The target is a glycosyl transferase family protein from Pseudomonas syringae group genomosp. 7, or possibly one domain of it: MSFLPLTDKVHALQLQGRQVALFQPSERLAGAIVFYSQSLLETLASDRQLNSFLANADKNVAVMESLQVPRPPLRIIDSVKVGERSYYFVSQAPMAVDN

The starting binder is an antibody Fv, made of heavy (HC) and light (LC) variable domains: VH: EVQLVQSGAEVKKPGASVKVSCKASGYFFIIYLIYWVRQAPGQGLEWIGEIQVLNGKTNFNEKFKSRATLTVDTSTSTAYLELSSLRSEDTAVYYCARNGRDYYWGQGTLVTVSS VL: DIQMTQSPSSLSASVGDRVTITCKASQNIYYAVAWFQQKPGKAPKGLIRSADTLESGVPSRFSGSGSGTDFTLTISSLQPEDFATYYCQQDYSDTVTFGQGTKVEIK

Predicted complex (target, then binder):
Amino acid sequence: MSFLPLTDKVHALQLQGRQVALFQPSERLAGAIVFYSQSLLETLASDRQLNSFLANADKNVAVMESLQVPRPPLRIIDSVKVGERSYYFVSQAPMAVDN
Amino acid sequence: EVQLVQSGAEVKKPGASVKVSCKASGYFFIIYLIYWVRQAPGQGLEWIGEIQVLNGKTNFNEKFKSRATLTVDTSTSTAYLELSSLRSEDTAVYYCARNGRDYYWGQGTLVTVSS
Amino acid sequence: DIQMTQSPSSLSASVGDRVTITCKASQNIYYAVAWFQQKPGKAPKGLIRSADTLESGVPSRFSGSGSGTDFTLTISSLQPEDFATYYCQQDYSDTVTFGQGTKVEIK
């Protein structure tokens, strides 16, 4: 299976000035990112790290490997399937700024 | 196989410092973070803090922030907790744990603080 | 700090019983709950992360549910090896906190 479609989406986001991190990645996902991107993305190990990272919703995007669709307050901005696993690109819905 | 192997038991006097090591194996050490948790005799679990191995960033329970130092040595895949100005109420089993995907815990290190 | 209140503090049950342990957070933590099992003299062992995700190698009789402030760990058919203390944990806020623990005793 090729992770190239996933890493292409990561690169596209980075070209847009977005910062991309991996949420609780498998070693397979983390290894694939290094192989195809020749860079090591920040990893988010806990829900707190994810929440803190995504607080900058305009800039920050996390990659989640999930058998289920990510749950609120996460917003899916893109997804890709690699083999039997789905990968979601998520941000946090902006909440405090809309007045 | 993921393993976290901690250093042996310590006996310290009040006012001293202790440094507990936690050697990780069986996974890419830099991907996940290391928690430190303690458990006083007969008590529940108390989080001390965490370190993100990749960048050295730490976060602490405010109770320990002034006395605890968390470090890592990536060349040996080892995390360290140093706790200074020890008191008798610091007597506990100290655990390291990997947080990220599945949790894995070290076997624990008993630190006894007595005069 | 977000407080995690477990109930009951202890319970006695027979092999084969369904066991339910609850954990209540002092504020909305969405799904940021993990559950741990600890046997006397041993390190804790992870069971559930993110409220309902079973950790690798954990028997399917364990399940987690809930969101927001109310969370549940269920053991569908208690086995002799499930005699232990169970802890919930939140990691939504700046600090990580644990529940007080629930001791499960076999009758």
């Amino acid at each position: 299976m090729s992770f190239l479609p996933l890493t292409d989406k990561v690169h596209a986001l980075q070209l847009q000035g977005r910062q991309v991190a991996l949420f609780q990645p498998s070693e397979r996902l983390a290894g694939a990112i290094v192989f195809y991107s020749q860079s090591l993305l920040e990893t988010l190990a806990s829900d707190r790290q994810l929440n803190s990272f995504l607080a900058n919703a305009d800039k920050n995007v996390a990659v989640m490997e999930s058998l289920q669709v990510p749950r609120p307050p996460l917003r899916i901005i893109d997804s890709v399937k690699v083999g039997e696993r789905s990968y979601y690109f998520v941000s946090q819905a902006p909440m405090a700024v809309d007045n | 196989e993921v393993q976290l192997v901690q250093s042996g038991a310590e006996v310290k006097k009040p006012g001293a410092s202790v440094k507990v090591s936690c050697k990780a194996s069986g996974y890419f050490f830099i991907i996940y973070l290391i928690y430190w948790v303690r458990q006083a005799p007969g008590q529940g679990l108390e989080w001390i803090g965490e370190i993100q191995v990749l960048n050295g960033k730490t976060n602490f329970n405010e109770k320990f922030k002034s006395r605890a130092t968390l470090t890592v040595d990536t060349s040996t895949s080892t995390a360290y907790l140093e706790l200074s100005s020890l008191r008798s109420e610091d007597t506990a089993v100290y655990y390291c744990a990997r947080n990220g995907r599945d949790y894995y815990w070290g076997q624990g290190t008993l630190v006894t603080v007595s005069s | 700090d977000i407080q995690m209140t477990q109930s009951p503090s202890s319970l006695s049950a027979s092999v084969g019983d369904r066991v339910t342990i609850t954990c209540k957070a002092s504020q909305n933590i969405y799904y940021a709950v993990a559950w741990f099992q600890q046997k006397p003299g041993k390190a804790p062992k992870g069971l559930i992360r993110s409220a309902d995700t079973l950790e690798s190698g954990v028997p399917s009789r364990f399940s987690g549910s809930g969101s927001g402030t109310d969370f549940t760990l269920t053991i569908s058919s208690l086995q002799p090896e499930d005699f232990a203390t169970y802890y919930c944990q939140q990691d939504y806020s700046d600090t990580v906190t644990f529940g007080q623990g629930t001791k499960v005793e076999i009758k």

Binder residues carry the prefix HC or LC and are numbered sequentially along each chain, not by an antibody scheme. Residues without a prefix belong to the target. The site centres on a loop running from Leu40 to Ser46 and the helical residues Asp47 to Ser52 that follow it. The heavy chain also reaches Gln24 to Ala30 and the strand residue Glu65, while the light chain extends to a loop bearing Arg71 and Pro73.

All structures here are models, and every effect on binding is computed from them rather than measured. Each mutant is compared with the parent sequence, meaning the best design up to that point.

HC Leu54Gln, in CDR-H2, is predicted to improve binding. The leucine rests against Leu40, whereas glutamine hydrogen-bonds to the backbone of Leu41 and Thr43 and to the Thr43 side chain. Loops often leave backbone polar groups available, and an amide that can both donate and accept hydrogen bonds probably suits this one better than a hydrocarbon does. The mutant becomes the parent sequence.

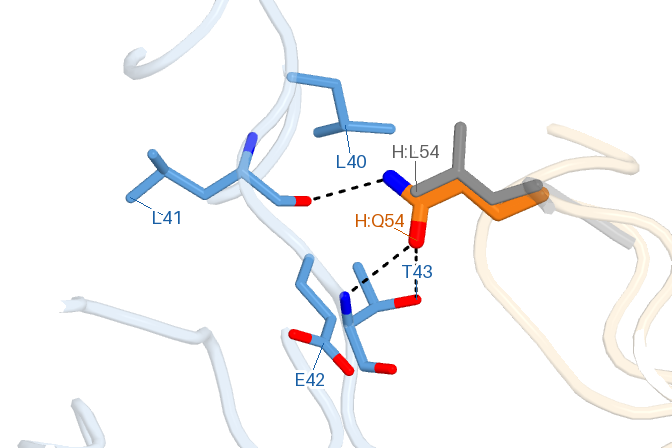
HC Leu54Gln beside target Leu40, Leu41, Glu42 and Thr43, with the old side chain in gray, the new one in orange and target residues in blue. In every panel, a dashed line is a polar contact in that particular model; only those that persist from model to model count as bonds in the text.

HC Phe28Met, in CDR-H1, leaves predicted binding about the same. Both residues lie against Glu27 and hydrogen-bond to it through their own backbone, so the aromatic ring appears dispensable. The parent sequence keeps phenylalanine.

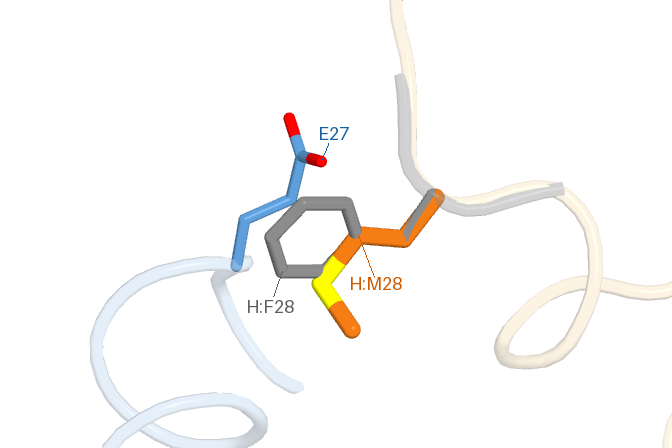
HC Phe28Met next to target Glu27.

The framework substitution LC Arg49Leu gives a predicted loss. Arginine hydrogen-bonds to Gln24, but the shorter, nonpolar leucine finds no lasting partner. HC Tyr32 and HC Arg101 also lose their bonds to the backbone of Pro25 and Gln24, respectively, which suggests that LC Arg49 helps hold this edge of the interface in place. It is retained.

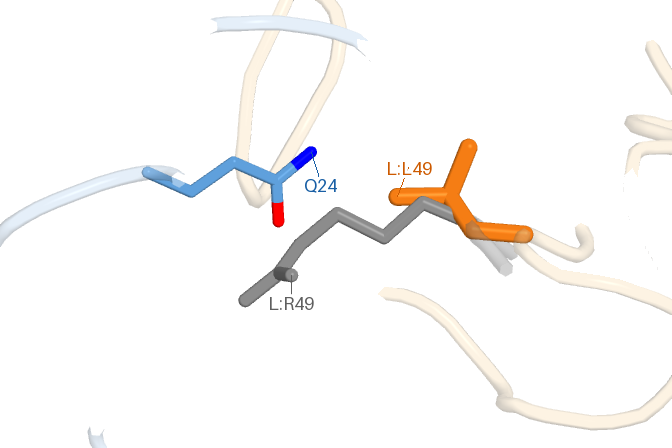
LC Arg49Leu with target Gln24.

With LC Tyr30Val, in CDR-L1, no clear change in binding is predicted. The tyrosine ring lies on Pro73, which valine only grazes. That packing seems to be worth little in this background, and the parent sequence is unchanged.

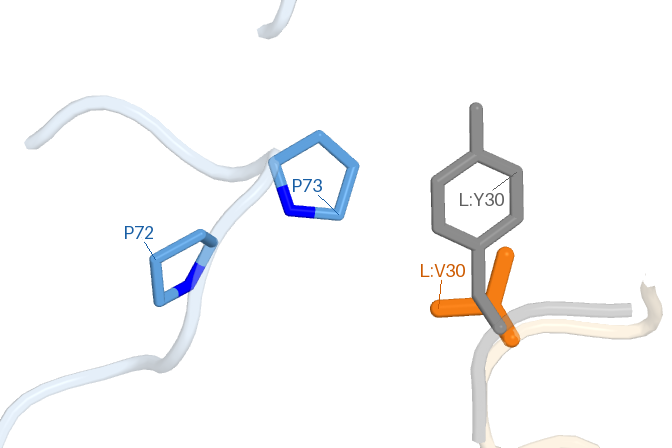
LC Tyr30Val near target Pro72 and Pro73.

HC Ile31Leu is expected to bind about as well as the parent sequence. Isoleucine in this CDR-H1 position touches Glu27, Ala30, Leu40 and Thr43, and its backbone hydrogen-bonds to Thr43. Leucine keeps only the packing against Glu27 and Ala30. The contacts do not explain why this costs so little, and isoleucine stays.

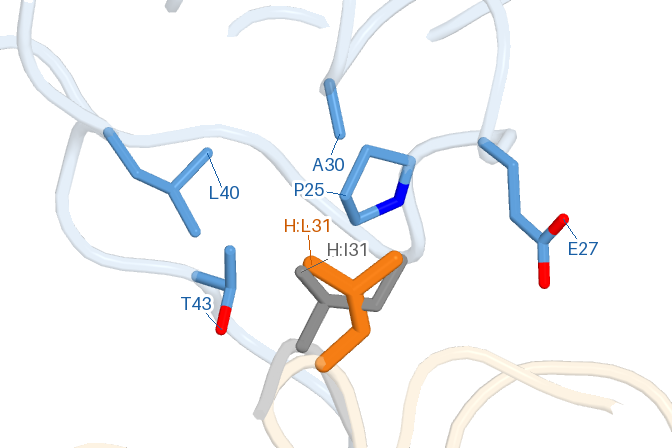
HC Ile31Leu among target Pro25, Glu27, Ala30, Leu40 and Thr43.

The double mutant HC Gln54Lys/LC Tyr92His is predicted to bind more weakly. Lysine contacts Leu40 and bonds to its backbone, but gives up the glutamine's bonds to Leu41 and Thr43. In CDR-L3, histidine only brushes Arg48 and Asn51, where tyrosine sits firmly against Asn51. Either substitution could be responsible, and neither is kept.

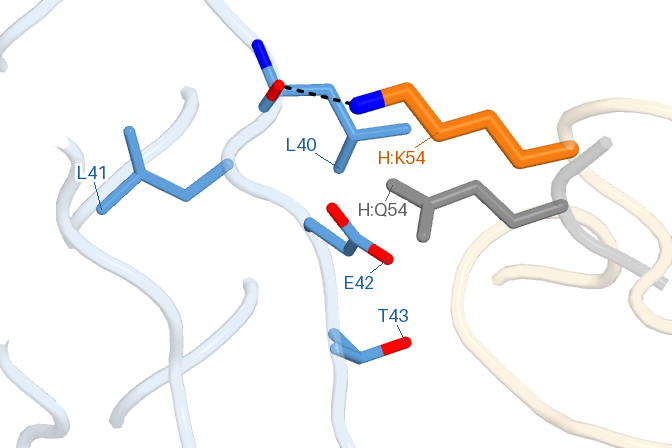
HC Gln54Lys beside target Leu40, Leu41, Glu42 and Thr43.

HC Gln54Asn/HC Arg101Tyr is predicted to impair binding. Asparagine has the same amide as glutamine but is one methylene shorter, and it makes no stable contact with the loop. In CDR-H3, tyrosine lies against Gln24 and Ser26 without replacing the arginine's salt bridge to Glu65 or its bond to the Gln24 backbone. Lost reach and lost charge are both plausible causes, which this discarded pair cannot separate.

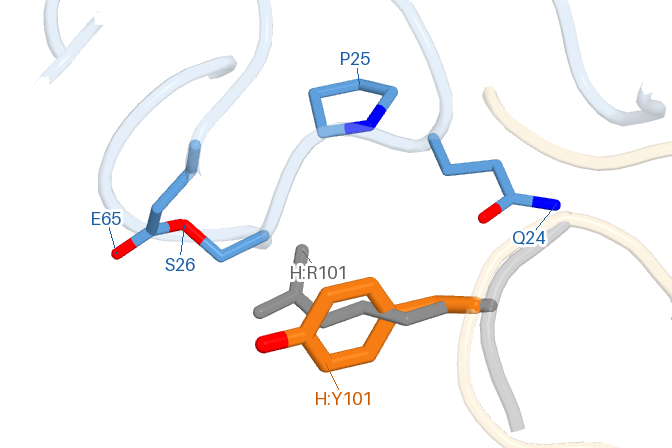
HC Arg101Tyr with target Gln24, Pro25, Ser26 and Glu65.

HC Leu33Arg, in CDR-H1, is expected to be a weaker binder. Leucine fits against Ala45 and Gln49. Arginine forms a salt bridge with Glu42 and a hydrogen bond to Gln49, but the Ala45 contact goes, and HC Phe28 and HC Ile31 lose their hold on Glu27. Accommodating the long, charged side chain probably disturbs CDR-H1 more than the new bonds repay, so leucine remains.

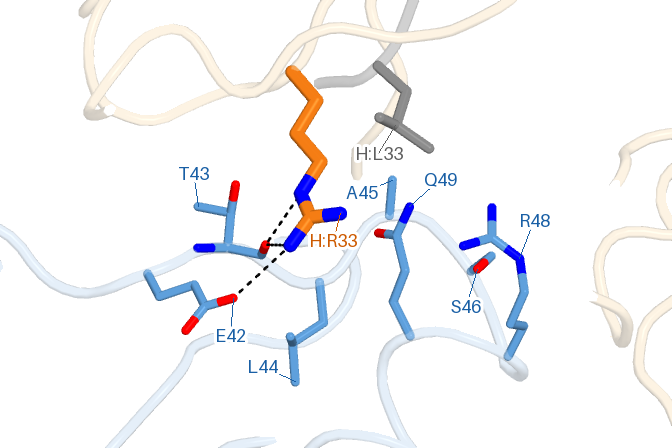
HC Leu33Arg alongside target residues Glu42 to Ser46, Arg48 and Gln49.

LC Asp52Asn, in CDR-L2, is predicted to be roughly neutral. The aspartate's salt bridge with Arg71 gives way to glancing contact with Gln68 and Arg71. A salt bridge exposed to water often contributes little, which may be the case here. The substitution is not adopted.

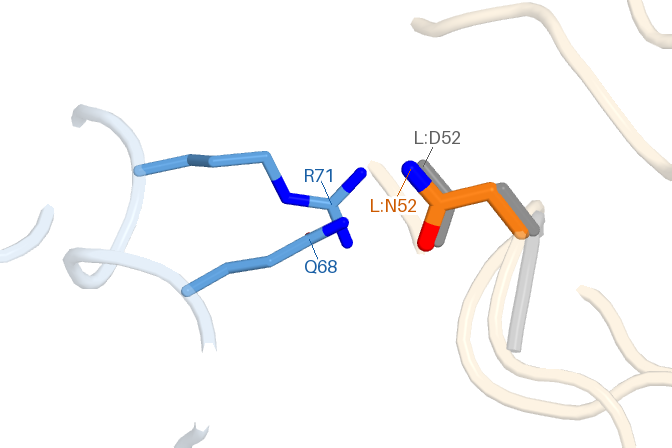
LC Asp52Asn near target Gln68 and Arg71.

HC Asn99Asp, in CDR-H3, brings a predicted gain. Asparagine scarcely reaches Ala45 and Ser46, whereas aspartate forms a salt bridge with Arg48, already a partner of HC Glu50. LC Asp91 also gains packing and a hydrogen bond with Asp47. Because the side chain hardly changes in size, the added negative charge beside Arg48 is the likely cause. This mutant is the new parent sequence.

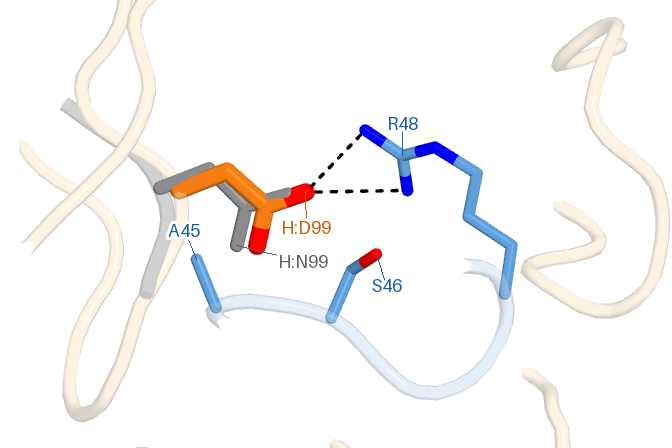
HC Asn99Asp with target Ala45, Ser46 and Arg48.

LC Tyr92Gln is predicted to weaken binding. Glutamine trades the ring's packing on Asn51 for a hydrogen bond to the same residue, while LC Ser50 and LC Asp91 lose hydrogen bonds to Asp47. The broad ring may help seat the light chain against this helix, and tyrosine is kept.

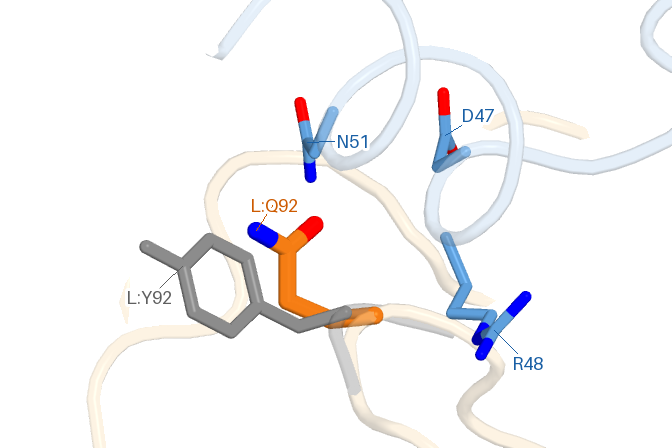
LC Tyr92Gln beside target Asp47, Arg48 and Asn51.

HC Phe28Met, now in the HC Asp99 background, makes no appreciable difference to predicted binding. Methionine again preserves the packing and backbone hydrogen bond with Glu27, and the parent sequence stands.

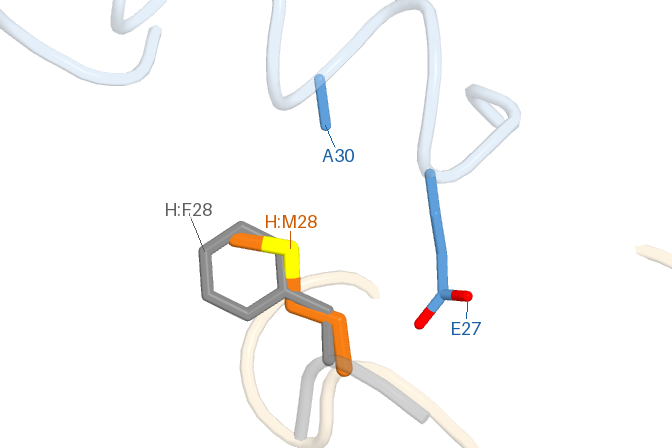
HC Phe28Met next to target Glu27 and Ala30.

For LC Tyr30Leu, the result is a predicted loss. Leucine leaves Pro73 and only skims Asn51, and elsewhere the HC Asp99 salt bridge with Arg48 disappears. Since valine was tolerated in the earlier background, reduced packing on Pro73 is an incomplete explanation, and the more distant changes may matter more. Tyrosine stays.

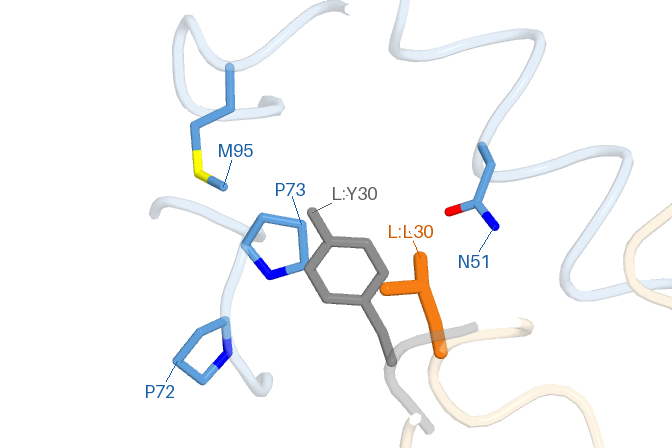
LC Tyr30Leu among target Asn51, Pro72, Pro73 and Met95.

HC Gln52Leu/LC Tyr30Ser is expected to bind more weakly than the parent sequence. In CDR-H2, leucine still touches Gln49 but cannot reproduce the glutamine's hydrogen bonds to that residue and to the Thr43 backbone. The small serine loses Pro73 altogether. The cost cannot be assigned to either substitution, and both are dropped.

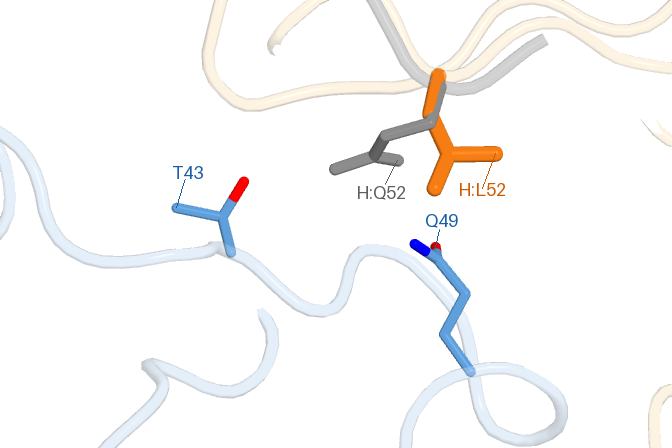
HC Gln52Leu with target Thr43 and Gln49.

HC Tyr27Glu/HC Phe28Met, both in CDR-H1, is predicted to bind more tightly. HC Tyr27 makes only marginal contact with the target's Glu27, and its replacement puts a like charge near that residue, which would ordinarily be unfavorable. Methionine lies against Glu27 and Ala30 without the former backbone bond. HC Tyr32 moves its hydrogen bond from the Pro25 backbone to Glu27, and HC Tyr35 comes to rest on Arg48.

Methionine alone was neutral in this same background, so the gain appears to need HC Glu27, by itself or in combination. Its own contacts do not explain the effect, though the adjustment of its neighbors might. Both substitutions enter the parent sequence.

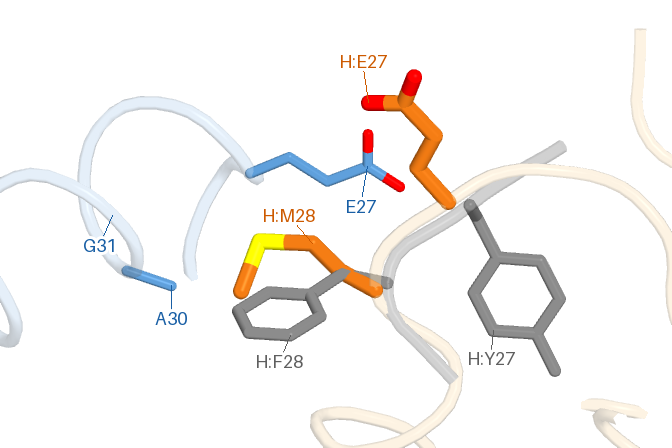
HC Tyr27Glu/HC Phe28Met near target Glu27, Ala30 and Gly31.

HC Ile31Pro/LC Ser93His produces a large predicted loss. The binder shifts on the target, and proline meets Gln24, Pro25 and Ala45 in place of the isoleucine's packing and backbone bond with Thr43. HC Met28 and HC Tyr32 both come away from Glu27. In CDR-L3, histidine makes only faint contact, as serine did. Proline's rigid backbone could distort CDR-H1, but the histidine may also contribute. Neither is carried forward.

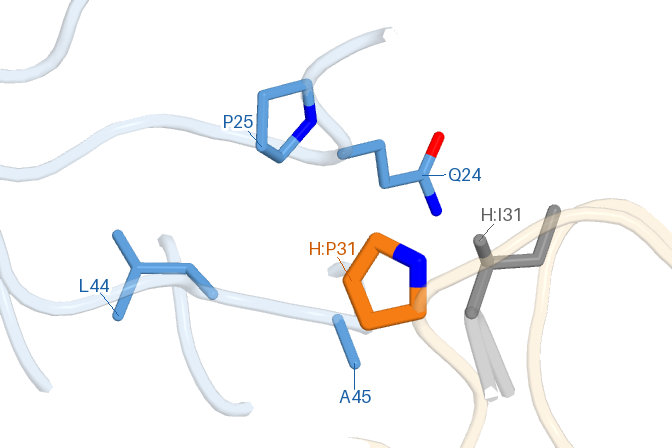
HC Ile31Pro with target Gln24, Pro25, Leu44 and Ala45, the old binder laid onto the new pose.

The best design overall is HC Tyr27Glu/Phe28Met/Leu54Gln/Asn99Asp, with the light chain unchanged. It is predicted to bind far more tightly than the starting Fv, although its modelled interface is only moderately confident.

Its sequence is: VH: EVQLVQSGAEVKKPGASVKVSCKASGEMFIIYLIYWVRQAPGQGLEWIGEIQVQNGKTNFNEKFKSRATLTVDTSTSTAYLELSSLRSEDTAVYYCARDGRDYYWGQGTLVTVSS VL: DIQMTQSPSSLSASVGDRVTITCKASQNIYYAVAWFQQKPGKAPKGLIRSADTLESGVPSRFSGSGSGTDFTLTISSLQPEDFATYYCQQDYSDTVTFGQGTKVEIK

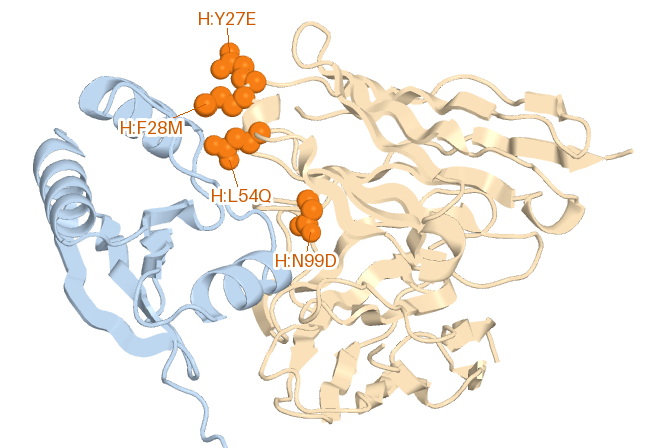
The final complex, with the target in pale blue, the binder in pale orange and the side chains that differ from the start as orange spheres.

For this target, the predictions favor acidic side chains around Arg48, supplied by HC Glu50, HC Asp99 and LC Asp91, and a long, neutral amide at HC 54 to hydrogen-bond with the loop at Leu41 and Thr43. They also favor leucine over arginine at HC 33, tyrosine at LC 92 against Asn51, and arginine at LC 49 near Gln24. HC Gln52, bonded to Thr43 and Gln49, and HC Arg101, paired with Glu65, are worth keeping, though each was replaced only in a double mutant. Beside the helix bearing the target's Glu27, the favored pair is HC Glu27 with HC Met28, for reasons that remain uncertain.

There is some latitude in the hydrophobic residue at HC 28, in leucine at HC 31 and in the charge at LC 52, while LC 30 is safest as tyrosine. The predictions argue against exchanging close packing for new polar bonds at HC 33 or LC 92, against removing the polar side chain at LC 49, and most strongly against proline at HC 31 combined with histidine at LC 93.